# Replacements in a minibinder against a Flavobacterium DUF3244 protein

A tyrosine in a loop, next to an aspartate, marks this site on the DUF3244 domain-containing protein from Flavobacterium. Nearby lie strands rich in serine and a partly hydrophobic helical stretch. All structures and binding changes here come from a computer model's assessment of predicted interfaces, and none is measured.

Target sequence: MNKKSLSLLLIIFCFITGFTHAQQLEERRVKIEITLIEGNKSITAVARTVAFSFTRPTAIADGPQKNYYLSIDFEKLDVNLLRAFARNKNGIDGQLTMVDLNGKTPSRKYEFKAATLDALSDQLNGDYSSTYFSLNCASLIIDGVTIE

Starting binder, 74 residues: SLKEALERRADEVEEFFEEIEREFEEFVREAKAIIAELGSEEAEEALKEIQRDFQSAMWFAKDALRRYRREINQ

The predicted pose of the binder on its target:
Amino acid sequence: MNKKSLSLLLIIFCFITGFTHAQQLEERRVKIEITLIEGNKSITAVARTVAFSFTRPTAIADGPQKNYYLSIDFEKLDVNLLRAFARNKNGIDGQLTMVDLNGKTPSRKYEFKAATLDALSDQLNGDYSSTYFSLNCASLIIDGVTIE
Amino acid sequence: SLKEALERRADEVEEFFEEIEREFEEFVREAKAIIAELGSEEAEEALKEIQRDFQSAMWFAKDALRRYRREINQ
């Protein structure tokens, strides 16, 4: 084992361990729920983590050629959620909320329209499972602010 | 071209992800051997949590790279 490889692993381990502990504390204090709206029905699931990203193209267009991505990690596959995306291949409206269970910080609400299931990864390894959804949304509103 | 330069950068990032994954797998193998000698249930559970968090972080990073590549080709 060379010294650079060992050093890199130790740095990564320390970074991941520190990040994991901080994230675990935040996760215990924060509840994340996604709700899909299908006509008069709603389908709700609890998420473990979520990441929002949006990147403007650097190229030629002045117009809005934007894809808003919500990447969501679930502890396990929610079949009703999966069915809703399967029934609505052209997109489904919904929201994702984050609530501080200790009440110390304001909640946050992501409202999305025409979300499609852009990627799915379902992993069952040993004693845990994880399901990852990547949603591509036509529009996103964060706490009442439309993102452009 | 700009597109070719951006794709080359994306390839470099992907190779970096693969290197990190290989290094992490080696770390996990070594950590499992140590934990097995110690017989510590707490250390075993901590390693499982680290593996889960690493997989999640890598998936989010790879998903971002996938979206970046799509945007380059639009």

The binder initially meets the target through its second helix. Its Trp59 and Phe60 lie on the target's strands, Arg52 and Gln55 meet the loop's Tyr128, and Ser56, Asp63, Arg66, Arg67 and Arg70 supply polar contacts. Each variant is compared with the parent sequence, meaning the best design so far. All replacements are in the binder.

## p.Phe60Arg, p.Arg66His and p.Arg70Lys

How is the thermodynamic favourability of binding affected by these three replacements?

Result: It is predicted to go down, and the variant cannot be placed reliably on the target. In the parent sequence, Phe60 rests on target Ala51 and Ser71, while both arginines form salt bridges with target Asp118. Putting a charge in place of the ring and shortening the basic side chains could each be costly.

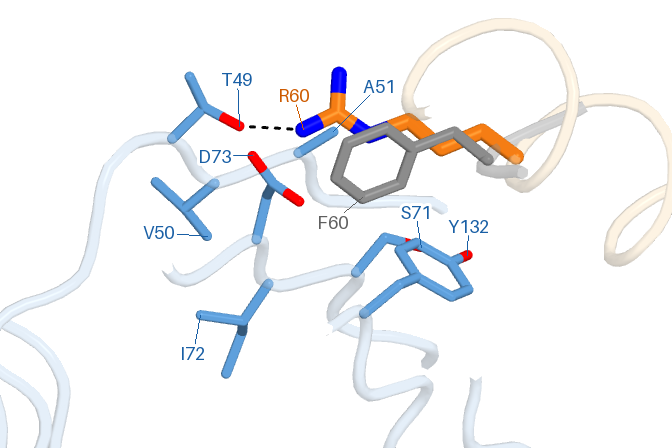
The p.Phe60Arg site near target Ala51, Ser71 and Asp73, with the old side chain gray, the new one orange and target residues blue. These views use one predicted model apiece and draw its polar contacts as dashes; the text goes by what most predictions agree on, which may be fewer bonds.

## p.Glu30Leu

What's the likely effect of p.Glu30Leu?

Result: Likely no real change in predicted binding, so the parent sequence stays. Neither side chain keeps a steady hold on the target from this first-helix position. The pose shifts and binder Glu71 settles against target Thr55, without evident benefit.

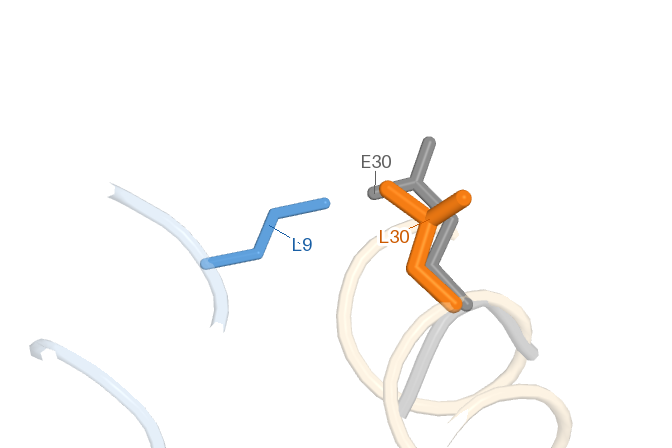
The p.Glu30Leu site near target Leu9, with the old binder laid onto the new pose.

## p.Gln51Arg

Would dropping p.Gln51Arg from the panel mean missing a better binder?

Result: Yes, keep it; it is predicted to bind better and joins the parent sequence. Gln51, on the second helix, has no lasting target contact. Arginine lies against target Asp127 and Tyr128 and forms a salt bridge with the aspartate. Its length and positive charge appear well suited to this acidic, aromatic loop.

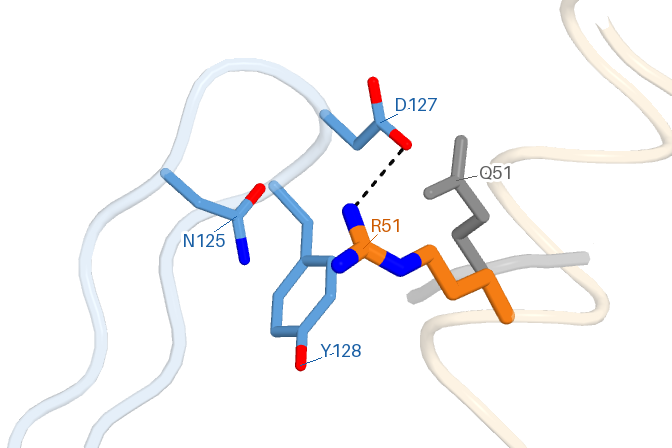
The p.Gln51Arg site beside target Asn125, Asp127 and Tyr128.

## p.Asp63Glu

If we introduce p.Asp63Glu, should we expect the binder to improve?

Result: No, expect a steep decline in predicted binding, with no dependable pose. Binder Asp63 hydrogen-bonds to target Ser71 and Ser134. Glutamate keeps the charge but adds a methylene group, which suggests that the carboxylate must sit at just the right distance from these serines.

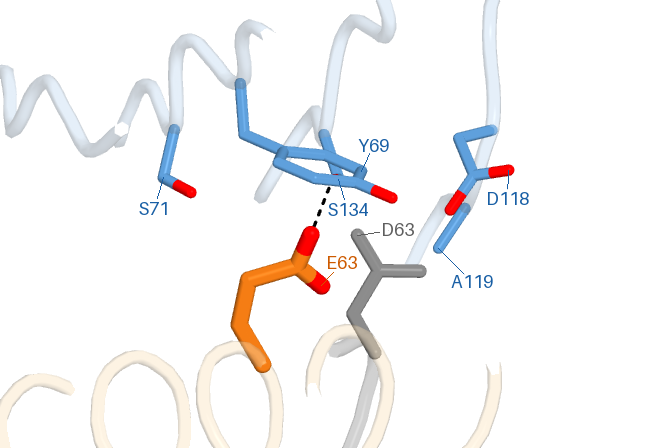
The p.Asp63Glu site near target Ser71, Asp118 and Ser134.

## p.Glu71Gln

How does p.Glu71Gln affect the favourability of binding?

Result: It goes up in the model, and the replacement is carried forward. Near the end of the second helix, Glu71 only grazes target Thr55, whereas glutamine rests against it in a shifted pose. A neutral amide may be easier to shield from water than a carboxylate.

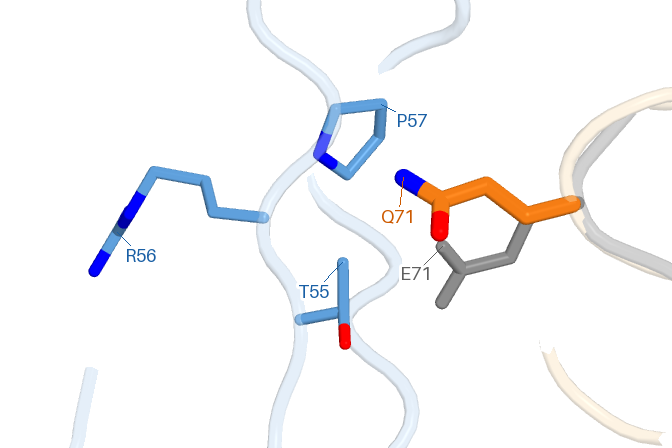
The p.Glu71Gln site by target Thr55, Arg56 and Pro57, with the old binder laid onto the new pose.

## p.Asp53Thr

What effect is p.Asp53Thr likely to have?

Result: Likely a loss in predicted binding, and the parent sequence is retained. Neither aspartate nor threonine engages the target consistently from this second-helix position, so the contacts leave the loss unexplained.

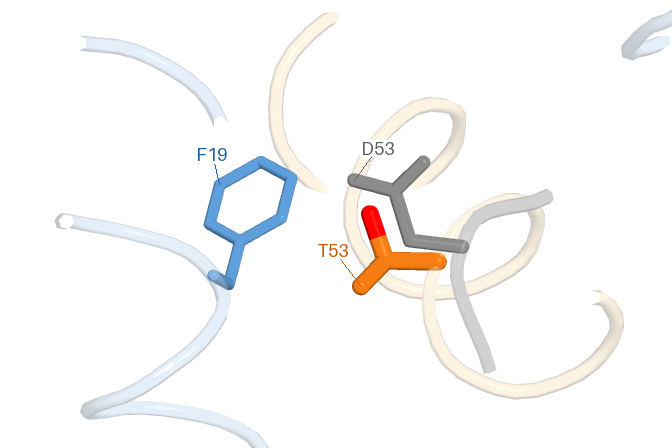
The p.Asp53Thr site near target Phe19.

## p.Ile50Met and p.Arg67Ile

If I drop p.Ile50Met with p.Arg67Ile from the panel, do I miss a better binder?

Result: Yes; the pair is predicted to bind better, and both enter the parent sequence. Binder Ile50 touches target Phe15, while Met50 finds no stable partner. Ile67 gives up the arginine's hydrogen bonds to target Ser53 and Ser71 but still leans on target Tyr69. As the pose shifts, binder Phe60 also reaches target Ile72. A compact nonpolar side chain at 67 may help the helix settle onto the strands, though neither replacement is tested alone.

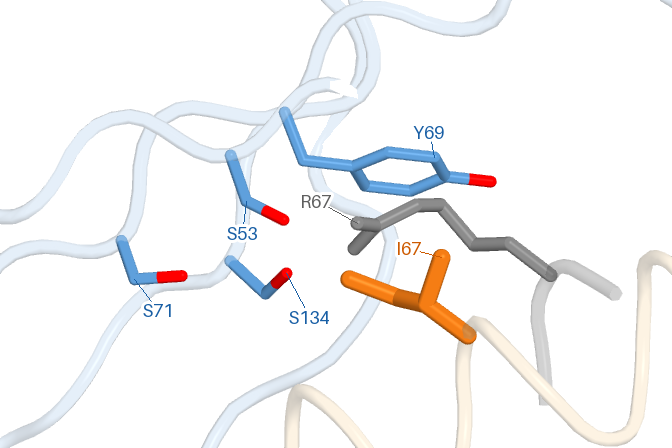
The p.Arg67Ile site among target Ser53, Tyr69, Ser71 and Ser134.

## p.Phe60Leu

Should we expect p.Phe60Leu to improve the binder?

Result: No, expect a decline in modelled binding. The binder's Phe60 now covers target Thr49, Ala51, Ser71, Ile72 and Asp73, while leucine reaches only Ala51 and Ser71. The pose moves, and binder Trp59 loses touch with target Ser71. A broad ring seems to cover this patch better than a smaller, branched side chain.

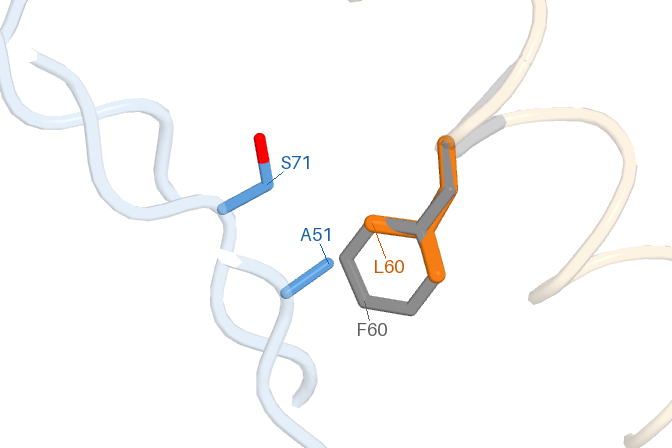
The p.Phe60Leu site over target Ala51 and Ser71, with the old binder laid onto the new pose.

## p.Ile67His

How is the favourability of binding affected by p.Ile67His?

Result: It is computed to go down, so Ile67 stays. Histidine keeps the contact with target Tyr69 and adds a hydrogen bond to target Ser134. The pose shifts, giving binder Ser56 a backbone hydrogen bond with target Tyr132 but breaking the bond from binder Arg70 to target Tyr69. The new polar contacts apparently fail to pay for the rearrangement.

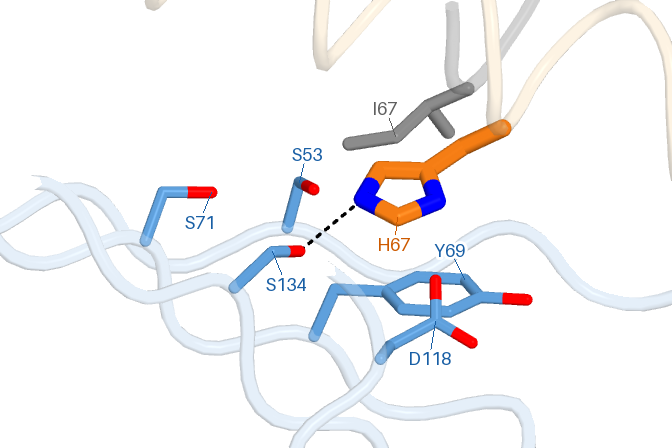
The p.Ile67His site near target Tyr69, Asp118 and Ser134.

## p.Lys32His and p.Phe54Leu

What's the likely effect of combining p.Lys32His and p.Phe54Leu?

Result: Likely a large loss in predicted binding. Lys32, on the first helix, forms a salt bridge with target Asp127 that the shorter, mostly neutral histidine lacks. Position 54 has no persistent target contact either way. In the altered pose, binder Arg51 stops packing against target Asp127, and binder Glu49 approaches the like-charged target Glu26. A looser grip on the loop is a plausible cause, but either replacement could be responsible.

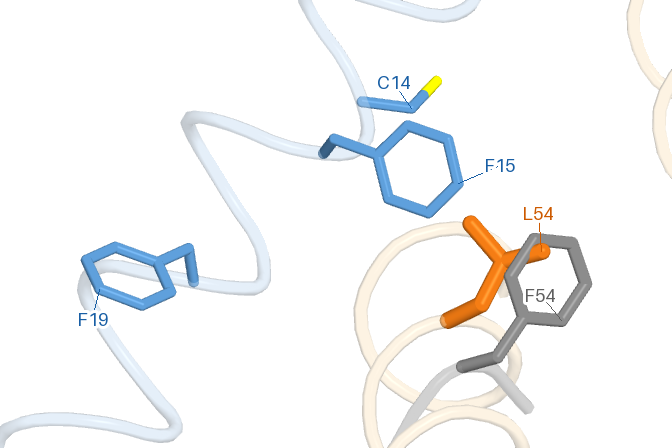
The p.Phe54Leu site near target Cys14, Phe15 and Phe19.

## p.Phe54Tyr

Would leaving p.Phe54Tyr off the panel mean missing a better binder?

Result: No, drop it; predicted binding declines sharply. Neither ring holds the target steadily, yet the pose changes. Binder Lys32 loses its salt bridge to target Asp127, and binder Arg51 no longer packs on target Asp127 or Tyr128. Phe54 may support the arrangement of the binder's helices, which an added hydroxyl, or the earlier leucine, could disturb.

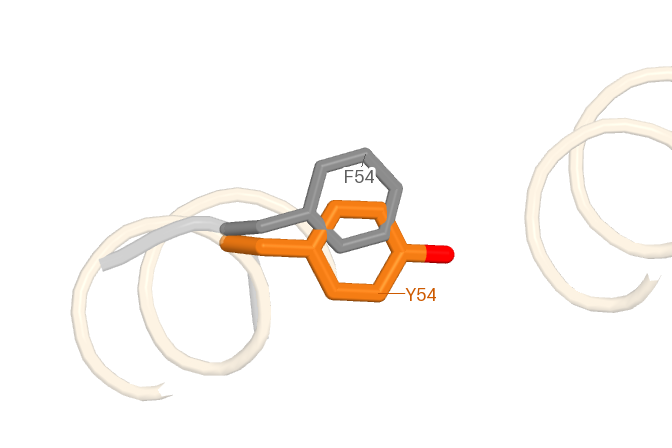
The p.Phe54Tyr site, with the old binder laid onto the new pose and no target residue close enough to draw.

## p.Asp63Tyr and p.Gln71Leu

If we introduce p.Asp63Tyr with p.Gln71Leu, should the binder improve?

Result: No, expect much weaker binding, with no trustworthy pose. A bulky ring replaces the carboxylate that bonds to target Ser71 and Ser134, while binder Gln71 at this stage only brushes target Thr55 and Arg56. The earlier glutamate result makes position 63 the likelier cause, without isolating it.

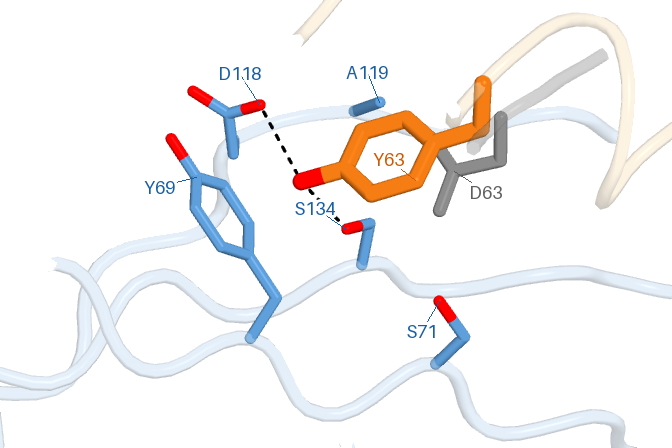
The p.Asp63Tyr site near target Tyr69, Ser71 and Ser134.

## p.Lys32Arg, p.Ala46Glu and p.Asp53Thr

How do these three replacements affect the thermodynamic favourability of binding?

Result: It is predicted to go up, and all three join the parent sequence. Arg32 preserves the salt bridge to target Asp127. Positions 46 and 53, previously without steady partners, now engage the target's helical stretch: Glu46 packs against and hydrogen-bonds to His21, while Thr53 bonds to Thr20 and touches Gln23. The pose shifts, bringing binder Phe24 onto target Ile16 and binder Phe27 onto target Leu9 and Phe13.

This broader interface probably explains the gain, though no single replacement can take the credit. Alone in an earlier parent sequence, p.Asp53Thr lowers predicted binding, so its value may depend on its surroundings.

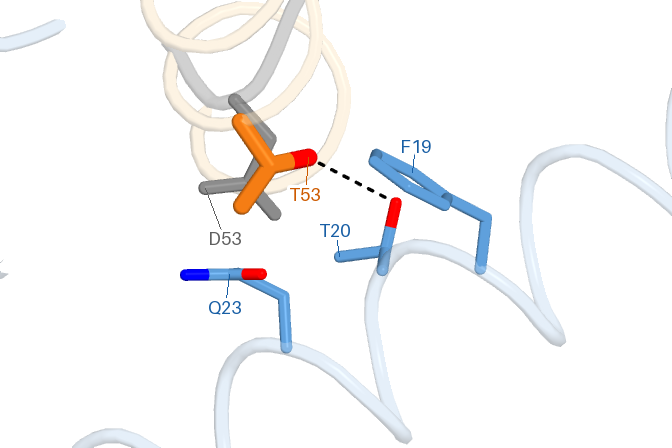
The p.Asp53Thr site beside target Phe19, Thr20 and Gln23.

## p.Arg32Lys, p.Arg52Leu and p.Asp63Ser

What's the likely effect of this trio?

Result: Likely a severe loss in modelled binding, and the pose is uncertain. Binder Arg52 forms a salt bridge with target Glu27 and lies against target Tyr128 and the like-charged Arg48; leucine cannot supply that bridge. Serine at 63 lacks the carboxylate that engages target Ser71 and Ser134. These seem likelier causes than Lys32, which bridges to target Asp127 in earlier designs.

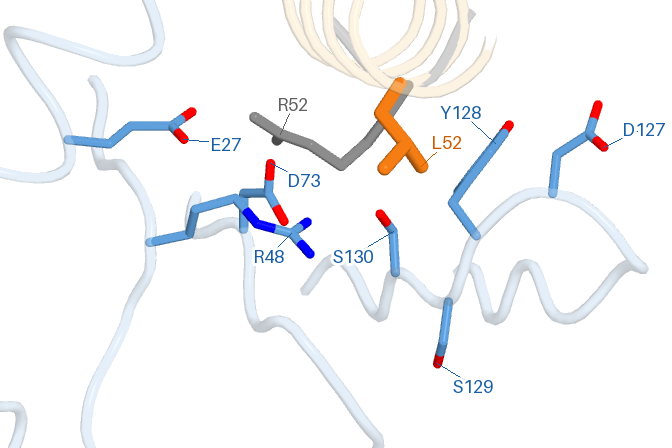
The p.Arg52Leu site near target Glu27, Arg48 and Tyr128, with the variant laid onto the earlier design's pose.

## p.Gln55Arg

If p.Gln55Arg is dropped from the panel, is a better binder missed?

Result: No, drop it; computed binding falls steeply. Arginine keeps the glutamine's packing on target Tyr128 and adds a hydrogen bond to it. Along the target's helical stretch, binder Ile20 gains Ile12 and binder Phe54 gains Ile16, but binder Glu49 loses its Thr20 packing and Gln24 hydrogen bond, and binder Met50 leaves Phe13. Those losses may outweigh the gains, though their link to position 55 is unclear.

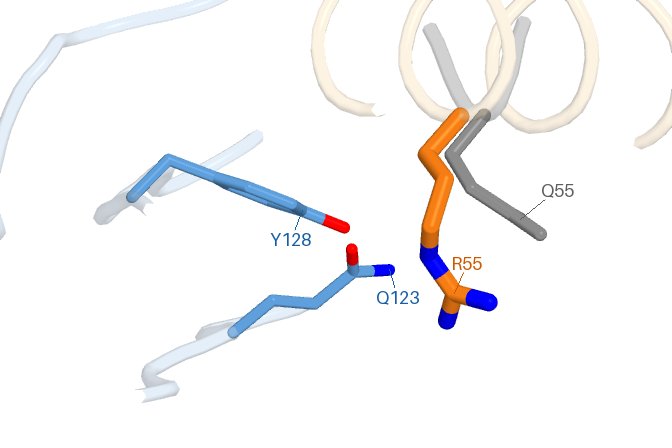
The p.Gln55Arg site beside target Gln123 and Tyr128.

## p.Phe60Ile

Should we expect an improvement from p.Phe60Ile?

Result: No, expect a large decline in predicted binding. Isoleucine abandons the ring's whole patch, including target Ala51, Ser71 and Ile72, and touches target Tyr132 instead. The shifted pose also costs binder Phe24, Phe27 and Glu46 contacts with the target's helical stretch. As with leucine, hydrophobicity seems insufficient without the ring's shape.

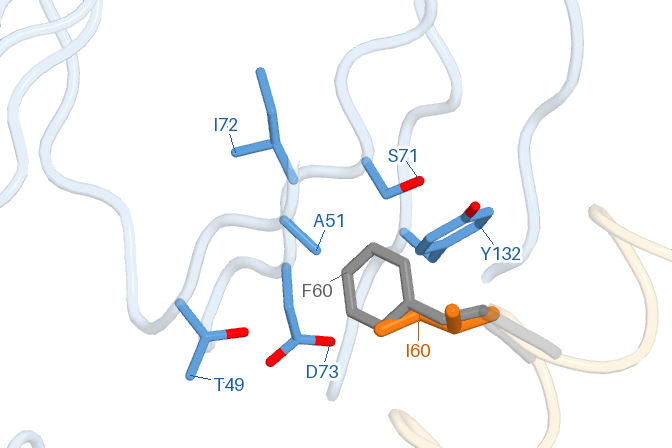
The p.Phe60Ile site near target Ala51, Ser71, Ile72 and Tyr132.

## p.Glu49Leu, p.Arg51Ile and p.Arg70Met

How is the favourability of binding affected by this combination?

Result: It goes down sharply in the model. Leu49 still touches target Thr20 and escapes the like charge of target Glu27, but loses the hydrogen bond to target Gln24. Ile51 merely skims target Tyr128 and cannot pair with Asp127. Met70 rests on target Tyr69, without the arginine's hydrogen bond to it or salt bridge to target Asp118. Smaller contacts come and go elsewhere, but the lost charge pairs probably matter more.

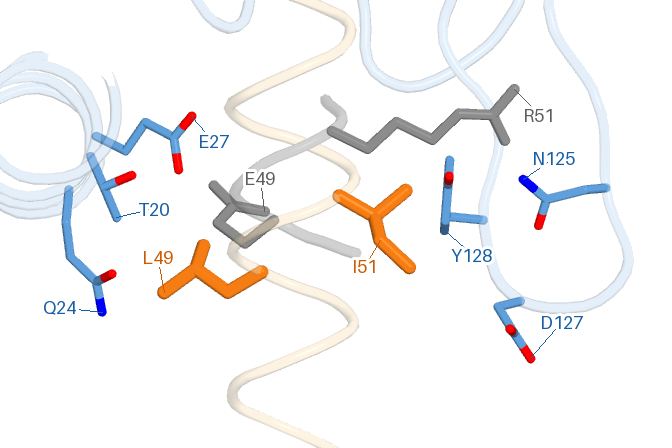
The p.Glu49Leu and p.Arg51Ile sites near target Thr20, Gln24, Asp127 and Tyr128.

## p.Ser56Arg, p.Phe60Tyr and p.Asp63Tyr

What effect are these replacements likely to have together?

Result: Likely a major loss in predicted binding, with no reliable placement on the target. In the parent sequence, the small Ser56 bonds to target Asp73 and fits against Tyr132, while Phe60 and Asp63 both meet target Ser71. Enlarging all three may crowd the strands, but their separate effects are unknown.

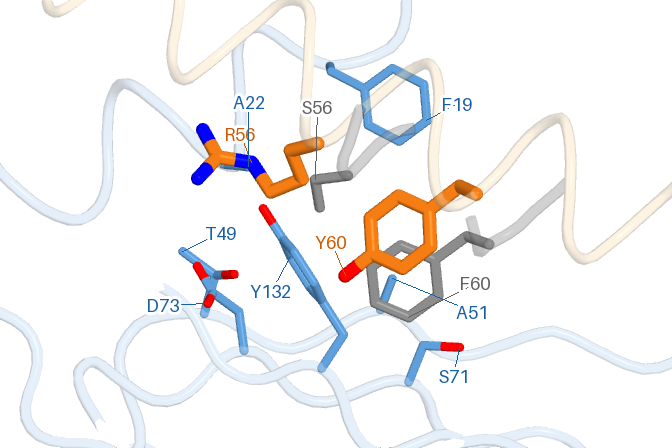
The p.Phe60Tyr and p.Ser56Arg sites near target Ala51, Ser71, Asp73 and Tyr132.

## The resulting design

The best design carries p.Lys32Arg, p.Ala46Glu, p.Ile50Met, p.Gln51Arg, p.Asp53Thr, p.Arg67Ile and p.Glu71Gln. It is predicted to bind far better than the starting binder, through a confidently modelled interface.

Final sequence: SLKEALERRADEVEEFFEEIEREFEEFVREARAIIAELGSEEAEEELKEMRRTFQSAMWFAKDALRIYRRQINQ

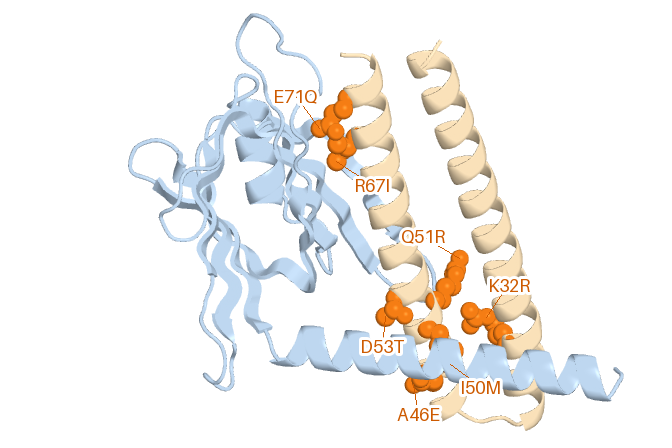
The whole final complex, with the target pale blue, the binder pale orange and side chains that differ from the start as orange spheres.

## What this target wants from a binder

On the strands, the predictions favor aromatic cover flanked by short polar side chains: binder Trp59 and Phe60, with Ser56 and Asp63. Trp59, never replaced, spans target Ser71, Ser121 and Tyr132 through Ser134. Farther along, nonpolar binder Ile67 meets target Tyr69, and neutral Gln71 hydrogen-bonds to target Thr55.

Around this centre, they favor long positive side chains facing the target's acids: binder Arg32 and Arg51 for Asp127, Arg52 for Glu27, and Arg66 and Arg70 for Asp118. The target's helical stretch takes hydrophobic packing from binder Phe24, Phe27 and Met50, and hydrogen bonds from binder Glu46, Glu49 and Thr53.

The predictions argue against branched aliphatic side chains at binder position 60, a longer acid at 63, histidine at 67, arginine at 55 and tyrosine at 54. Variants that strip salt bridges also fare poorly, although always with other changes alongside. An extra hydrogen bond is a poor guide here when it comes with lost contacts elsewhere.